# Gripping a greasy loop on a DUF2147 protein

An exposed hydrophobic loop poses an awkward chemical problem. A binder has to cover its oily side chains while accommodating the polar backbone and the charges nearby. Our target, a DUF2147 domain-containing protein from candidate phyla bacteria, presents such a loop beside strands bearing lysine and arginine. Facing it is a helical minibinder of 68 residues.

Target sequence: MLLGTAILFLSFPAGAKSNSPAGSWKTIDDKTGEPKGVVEIWEEKGVLYGKIIETVEKPKDGKPKICDKCEGALKNAPILGLRIIWNLKKDGSEWNGGWILDPDNGKIYRAKMSLLNDGSELEVRGYIGFSFIGRSQVWKRVE

Starting binder: MSEDEYYDLAEDMFENPDTEEDRQLIEELKEAEKMDPKSEEAKKTYKKLLKRLEKLLKEFKKRKKAKQ

The predicted pose of the binder on its target:
């Protein structure tokens, strides 16, 4: 008589977000190790994109920071809201095939990502030509 | 050489190799990319090839300056 009631309470496991790079991530400056900002990563139809949603360095003289070294349509685009990650797709245990823009120098790199430490960290690698010719950062998920 | 300059030169040399030594290194980089990147053998190979790349990029830079 009460079998239907007992079945209706399903709980989802904690950490479901930890299976994907989607979410918000604290970024670091490669050279100093200091916090640099926050990047939001989201998925649209199986493809990952990312934009800057916070910066540690604040506007000076009331002027927003811009990507003055970016080229084309991104020249002088505001840093806040700038799309810096696009076209990443899941490939086994990593996300790859996409791109990352470095707003400090305006250069666009091939990108790949992997989740670390049960999804609390994200290894982000930007590279030129071959994946072992480049640099990596580890971003921490905003809890 | 700055890290930004290093990557710009590497990209240029990979697209426009102008010596047999440049072309040979590119072939070895392609072969190394087939290895399991987590293996210790791959890590040792990457280290050796990256040292060679740095040397060749310095020579590539000199050749580009001589053409200007």
């Amino acid at each position: 008589m009460l079998l239907g009631t007992a079945i209706l309470f399903l709980s989802f496991p904690a950490g479901a977000k930890s299976n994907s790079p989607a979410g918000s991530w604290k970024t670091i400056d490669d050279k100093t190790g200091e916090p640099k900002g926050v990047v939001e990563i989201w998925e649209e139809k199986g493809v990952l994109y990312g934009k800057i949603i916070e910066t540690v360095e604040k506007p000076k003289d009331g002027k927003p920071k811009i990507c003055d070294k970016c080229e084309g349509a991104l020249k002088n685009a505001p840093i806040l809201g700038l799309r810096i990650i696009w076209n990443l797709k899941k490939d086994g245990s990593e996300w790859n095939g996409g791109w990352i823009l470095d707003p400090d120098n305006g250069k666009i790199y091939r990108a790949k990502m992997s989740l670390l430490n049960d999804g609390s960290e994200l290894e982000v690698r930007g590279y030129i030509g071959f994946s072992f010719i480049g640099r990596s950062q580890v971003w921490k998920r905003v809890e | 050489m700055s890290e930004d300059e290093y990557y710009d030169l590497a990209e240029d040399m990979f697209e426009n190799p102008d010596t047999e030594e440049d072309r040979q290194l590119i072939e070895e980089l392609k072969e190394a990319e087939k290895m399991d990147p987590k293996s210790e053998e791959a890590k040792k190979t990457y280290k050796k090839l990256l040292k060679r790349l740095e040397k060749l990029l310095k020579e590539f830079k000199k050749r580009k300056k001589a053409k200007q």

The target's loop displays Phe130, Ser131, Phe132 and Ile133, and its strands contribute Lys107, Ile108, Tyr109, Ile128 and Arg135. The binder's first helix runs from the strands to the loop, where the second and third helices join it. Below, residues numbered above 100 belong to the target, and the others to the binder unless stated. All structures and binding changes here are computed predictions, not measurements.

## The loop's edge and the neighboring strands

Round 1 changes Glu33 to Asp in the second helix and Tyr46 to His in the third. Both original residues lie against the target's Phe132, and Glu33 also touches Phe130 and hydrogen bonds to the Ser131 backbone. With the pair introduced, predicted affinity rises, and this design becomes the current lead.

Asp33 and His46 preserve those contacts, Asp33 adds a further hydrogen bond to Ser131, and Leu50 reaches Phe132. The shorter acid may fit the serine better, though the effects of the two substitutions cannot be separated.

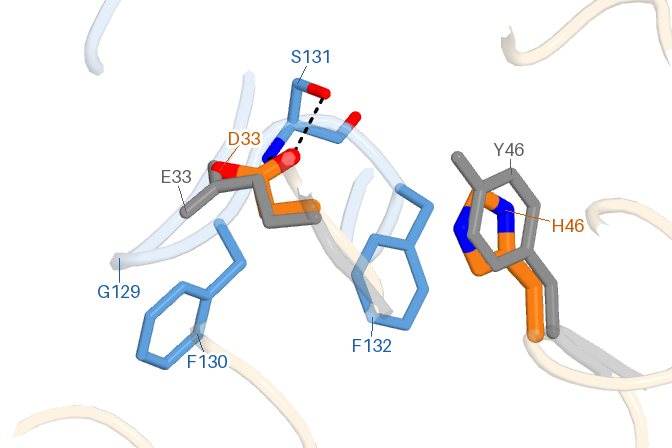
Glu33 to Asp and Tyr46 to His, with old side chains in gray, new ones in orange, and target residues Gly129 through Phe132 in blue. The close-ups each come from a single predicted structure, whose polar contacts are dashed; only those that persist from model to model count as bonds in the text.

Round 2 changes Glu11 to Arg in the first helix, where the glutamate forms a salt bridge with the target's Lys107. The model expects binding to strengthen, and the substitution is carried forward.

Arg11 hydrogen bonds to the backbone of Ile108 and rests against Ile128. Arginine combines a long hydrocarbon stem with a hydrogen-donating tip, and using both apparently outweighs losing the salt bridge and placing a positive charge near Lys107.

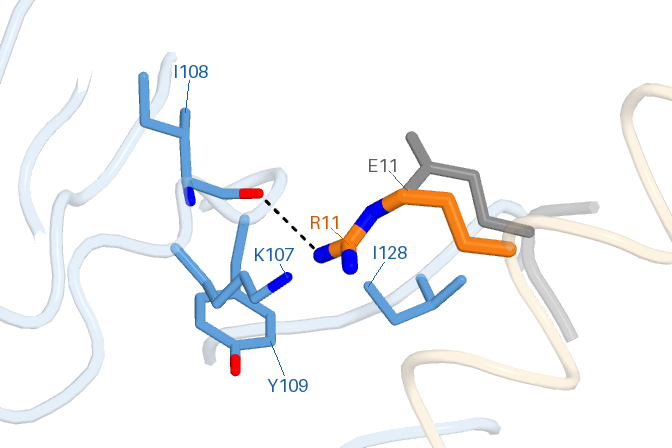
Glu11 to Arg beside target residues Lys107, Ile108, Tyr109 and Ile128.

Round 3 tries Asp4 to Gln, at a first-helix position that only grazes the target's Asn105. This appears to have little effect on predicted binding, so Asp4 stays. Gln4 hydrogen bonds to Asn105 and Tyr109, but such bonds may do little more than replace those made with water.

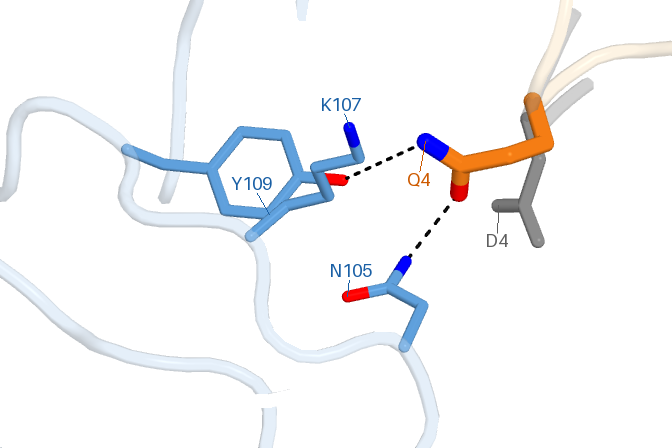
Asp4 to Gln near target residues Asn105, Lys107 and Tyr109.

## Around Ile133 and Ser131

Round 4 combines Tyr6 to Phe, Tyr7 to Leu and Leu29 to Met. Tyr6 brushes Ile133, Tyr7 covers Ile128, Ile133 and Gly134, and Leu29 reaches from the second helix to Phe130, Phe132 and Ile133. With these substitutions, modelled affinity increases, and all three join the current lead.

Leu7 exchanges the Gly134 contact for Tyr109, while Phe6 and Met29 keep their predecessors' partners. Asp4 gains a salt bridge with Arg135, and Leu50 shifts from Phe132 to Ile133. A smaller leucine and a flexible methionine may let the helices settle more snugly, but the gain belongs to the set.

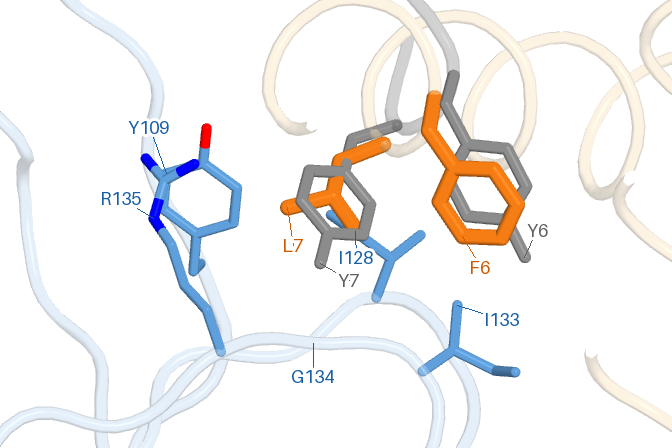
Tyr7 to Leu and Tyr6 to Phe, with target residues including Tyr109, Ile128 and Ile133.

Round 5 makes Glu3 to Asp, Asp33 to Met and Leu49 to Val. Glu3 forms a salt bridge with Arg135, Asp33 bonds to Ser131, and Leu49 in the third helix touches Phe132. For this trio, the model expects binding to fall, and the current lead stands.

Asp3 hardly reaches Arg135. Met33 still touches both phenylalanines but loses the hydrogen bonds, while Val49 stays on Phe132. The missing polar interactions are the likely cost.

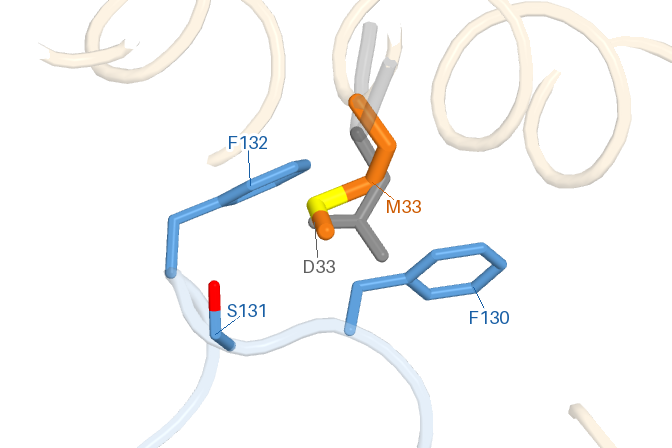
Asp33 to Met beside target residues Phe130, Ser131 and Phe132.

Round 6 brings Ala10 to Leu, Arg11 to Gln and Leu53 to Ile. Ala10 skims Ile128 and Ile133, Arg11 engages Ile108 and Ile128, and Leu53 meets Ile133 from the third helix. The combination appears to impair predicted binding severely and is dropped.

The model cannot place this binder reliably, so there are no new contacts to interpret. Crowding at position 10 and loss of arginine's reach are possible causes.

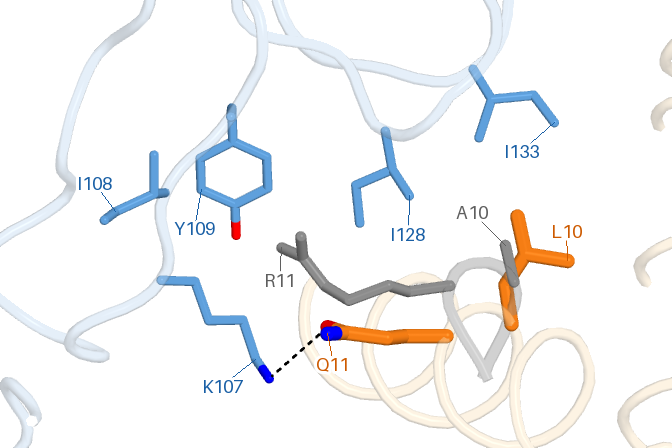
Arg11 to Gln and Ala10 to Leu, with target residues including Ile108, Ile128 and Ile133.

## Facing Phe130 and Phe132

Round 7 pairs Ser39 to Thr with His46 to Arg. Ser39 sits in a binder loop without lasting target contact, and His46 leans on Phe132. With both introduced, computed affinity holds about steady, and neither is kept. Thr39 finds no regular partner and Arg46 still meets Phe132, suggesting that this contact does not require a ring.

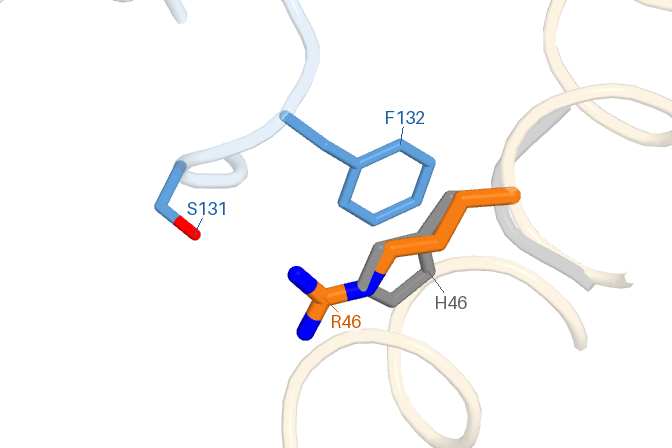
His46 to Arg next to target residues Ser131 and Phe132.

Round 8 changes Met29 to Tyr, where the methionine nestles among Phe130, Phe132 and Ile133. The model expects binding to fall sharply, so Met29 remains.

Tyr29 touches the same residues, but its neighbors lose contacts: Asp33 with the Ser131 backbone, Leu49 with Phe132, and Leu50 with Ile133. A bulky, rigid ring probably props the loop away from the surrounding helices.

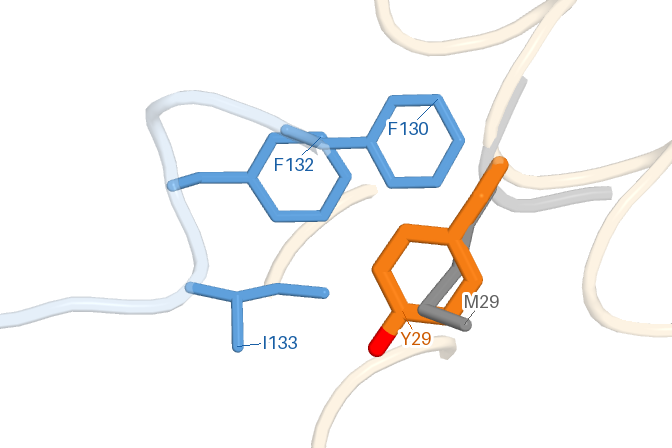
Met29 to Tyr among target residues Phe130, Phe132 and Ile133.

Round 9 changes Phe14 to Glu, replacing a first-helix ring that spans Ile128, Phe130 and Ile133. The substitution appears to weaken binding in the model and is set aside.

Glu14 makes only glancing contact with this patch, and the binder's Glu3 ends up near a like charge, the target's Asp30. A carboxylate is costly to remove from water and is presumably a poor cover for such an oily surface.

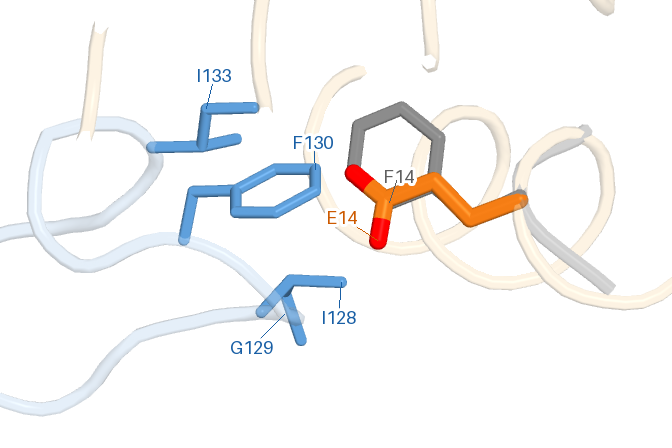
Phe14 to Glu facing target residues Ile128, Gly129, Phe130 and Ile133.

Round 10 revisits the contact with Phe132 through His46 to Lys. With lysine in place, predicted affinity is essentially unchanged, and the current lead keeps histidine.

Lys46 lies against Phe132, probably using its hydrocarbon stem, and Leu50 also meets that ring. Asp33 loses its bond to the Ser131 backbone, so that loss alone need not be costly.

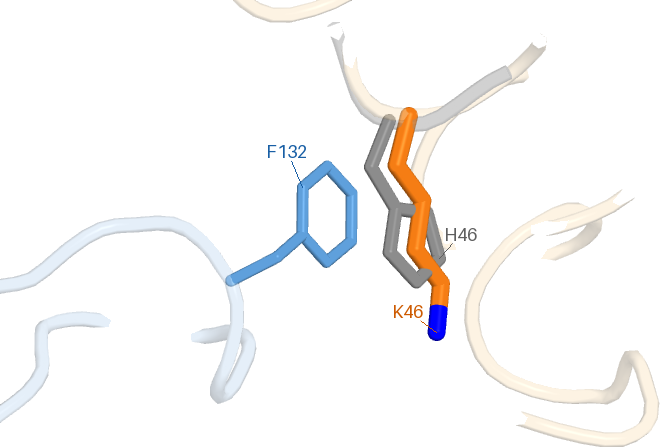
His46 to Lys beside the target's Phe132.

## Between Ile128 and the loop

Round 11 restores three starting residues through Leu7 to Tyr, Arg11 to Glu and Asp33 to Glu. Leu7 touches Tyr109, Ile128 and Ile133, Arg11 bonds to the Ile108 backbone, and Asp33 holds Ser131 between the phenylalanines. The model expects a steep drop in binding, and the reversions are discarded.

Glu11 scarcely touches Ile128 and does not recover its salt bridge with Lys107. Glu33 keeps its hydrogen bonds but leaves Phe132, Tyr7 adds Gly134, and Asp4 parts from Arg135. Round 2 suggests that removing Arg11 accounts for some of the decline.

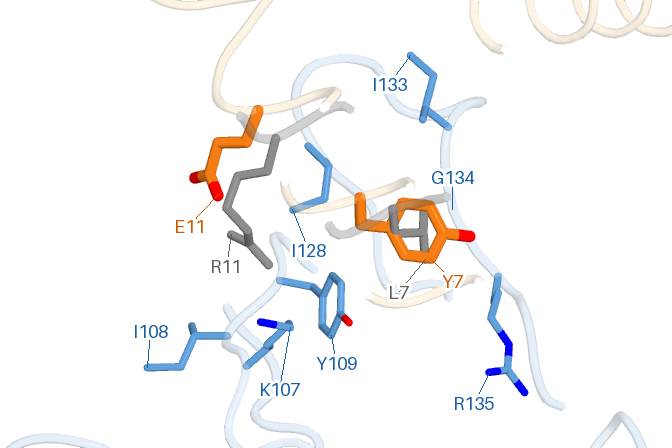
Leu7 to Tyr and Arg11 to Glu, with target residues including Lys107, Ile108, Tyr109 and Ile128.

Round 12 makes Leu7 to Asn and Leu53 to Asp. Both leucines contact Ile133, and Leu7 also covers Tyr109 and Ile128. The pair appears to weaken predicted binding greatly and is not adopted.

No dependable bound structure emerges. A reasonable inference is that polar side chains, one of them charged, dismantle the hydrophobic seat for Ile133.

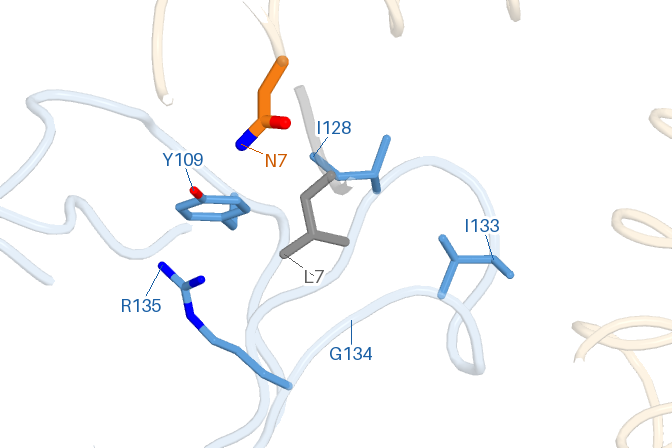
Leu7 to Asn, laid onto the earlier design's pose, with target residues including Tyr109, Ile128 and Ile133.

Round 13 tries Arg11 to Met and His46 to Leu. The arginine contacts Ile108 and Ile128, and the histidine Phe132. With both introduced, modelled affinity falls steeply, leaving the current lead in place.

Met11 still touches Ile128 but cannot donate the hydrogen bond to Ile108. Leu46 stays on Phe132, yet Met29 loses Ile133, Ala32 loses Phe132, and Asp33 loses the Ser131 backbone. The grip seems to loosen at both strand and loop, and either substitution could contribute.

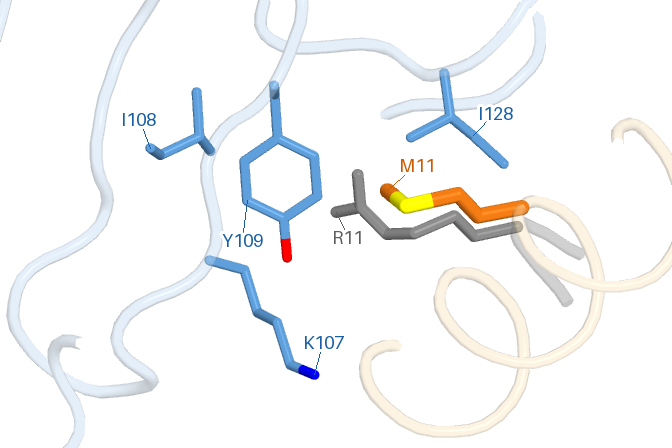
Arg11 to Met beside target residues Lys107, Ile108, Tyr109 and Ile128.

## The helices around the loop

Round 14 combines Met29 to Phe, His46 to Ile and Leu49 to Met. All three existing residues touch Phe132, with Met29 also reaching Phe130 and Ile133. For this set, the model expects weaker binding, and none is retained.

Phe29 and Ile46 keep the same partners, but Met49 has no persistent contact. Ala32 leaves Phe132, Asp33 releases the Ser131 backbone, and Glu3 loses its salt bridge. A ring at position 29 may again be awkward, although it is not tested alone here.

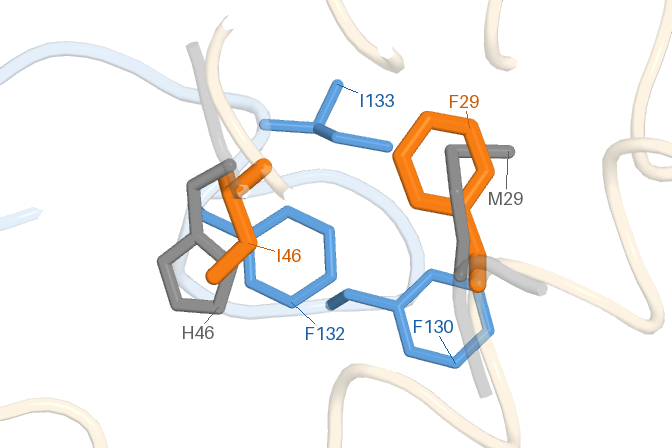
Met29 to Phe and His46 to Ile around target residues Phe130, Phe132 and Ile133.

Round 15 makes Leu7 to Phe and Ala10 to Gly. Leu7 rests on Tyr109, Ile128 and Ile133, while Ala10 lightly touches the isoleucines. The pair appears to reduce computed binding and is left behind.

Phe7 adds Gly134, Gly10 only skims Ile128, and Phe6 closes on Ile133. Meanwhile, Phe14 trades Phe130 for Gly129, and Asp4 loses its salt bridge. The larger ring may shift the first helix, and glycine may make that helix less stable.

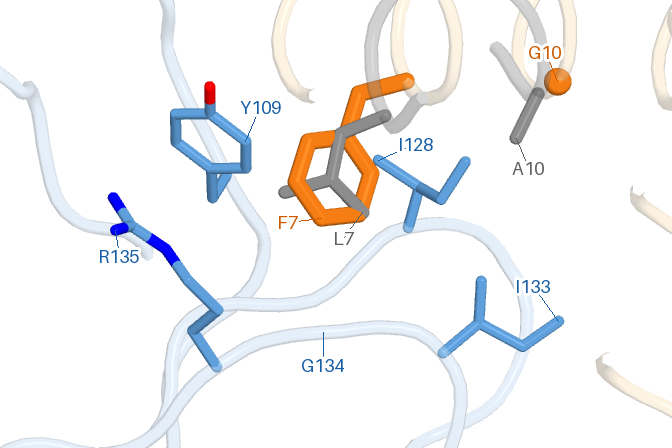
Leu7 to Phe and Ala10 to Gly, with target residues including Tyr109, Ile128, Ile133 and Gly134.

Round 16 changes Ile26 to Thr, at a second-helix position that just brushes Phe130. With threonine introduced, predicted affinity falls, so Ile26 stays.

Thr26 actually makes fuller contact with Phe130, and Leu50 gains Phe132, so the contacts do not explain the result. Threonine's greater polarity or lower helix preference could matter.

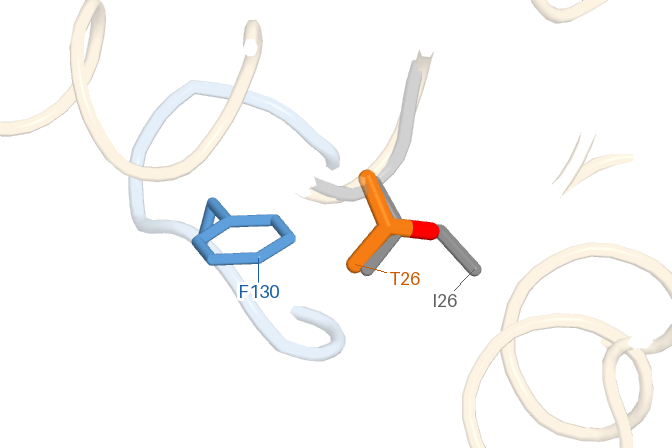
Ile26 to Thr next to the target's Phe130.

## The whole interface

The best design is the one from round 4, with predicted binding far better than the starting binder's. It carries Tyr6 to Phe, Tyr7 to Leu, Glu11 to Arg, Leu29 to Met, Glu33 to Asp and Tyr46 to His.

Final binder: MSEDEFLDLARDMFENPDTEEDRQLIEEMKEADKMDPKSEEAKKTHKKLLKRLEKLLKEFKKRKKAKQ

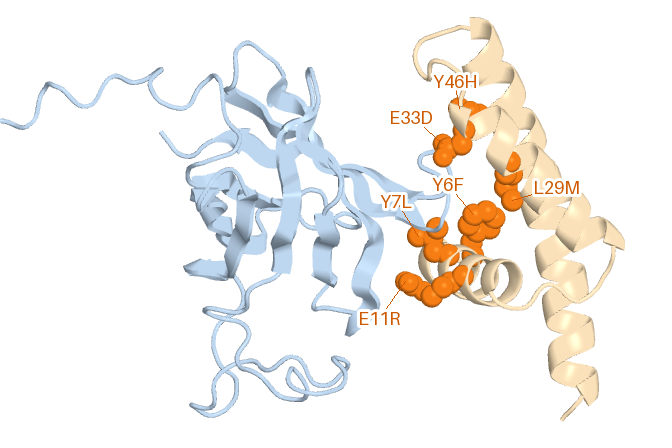
The final complex, with the target in pale blue, the binder in pale orange, and side chains that differ from the start as orange spheres.

The predictions favor a fitted hydrophobic cradle for this target. On the binder, Leu7 and Phe14 cover the target's Ile128 and Ile133, flexible Met29 sits among the loop's hydrophobic side chains, and Leu49, Leu50 and Leu53 line the third helix's side. Position 46 meets Phe132 about equally well with histidine, arginine or lysine.

Around that cradle, they favor polar side chains with suitable reach: arginine at 11 for the Ile108 backbone, aspartate at 33 for Ser131, and Glu3 for Arg135. Of these, only Arg11 shows its benefit in isolation. The clearest things to avoid are tyrosine at 29, glutamate at 14 and threonine at 26. Combined substitutions also argue, less directly, against rings at 7 or 29, polar residues at 7 and 53, replacing Ala10, and trading the hydrogen bonds at 11 or 33 for purely hydrophobic contact.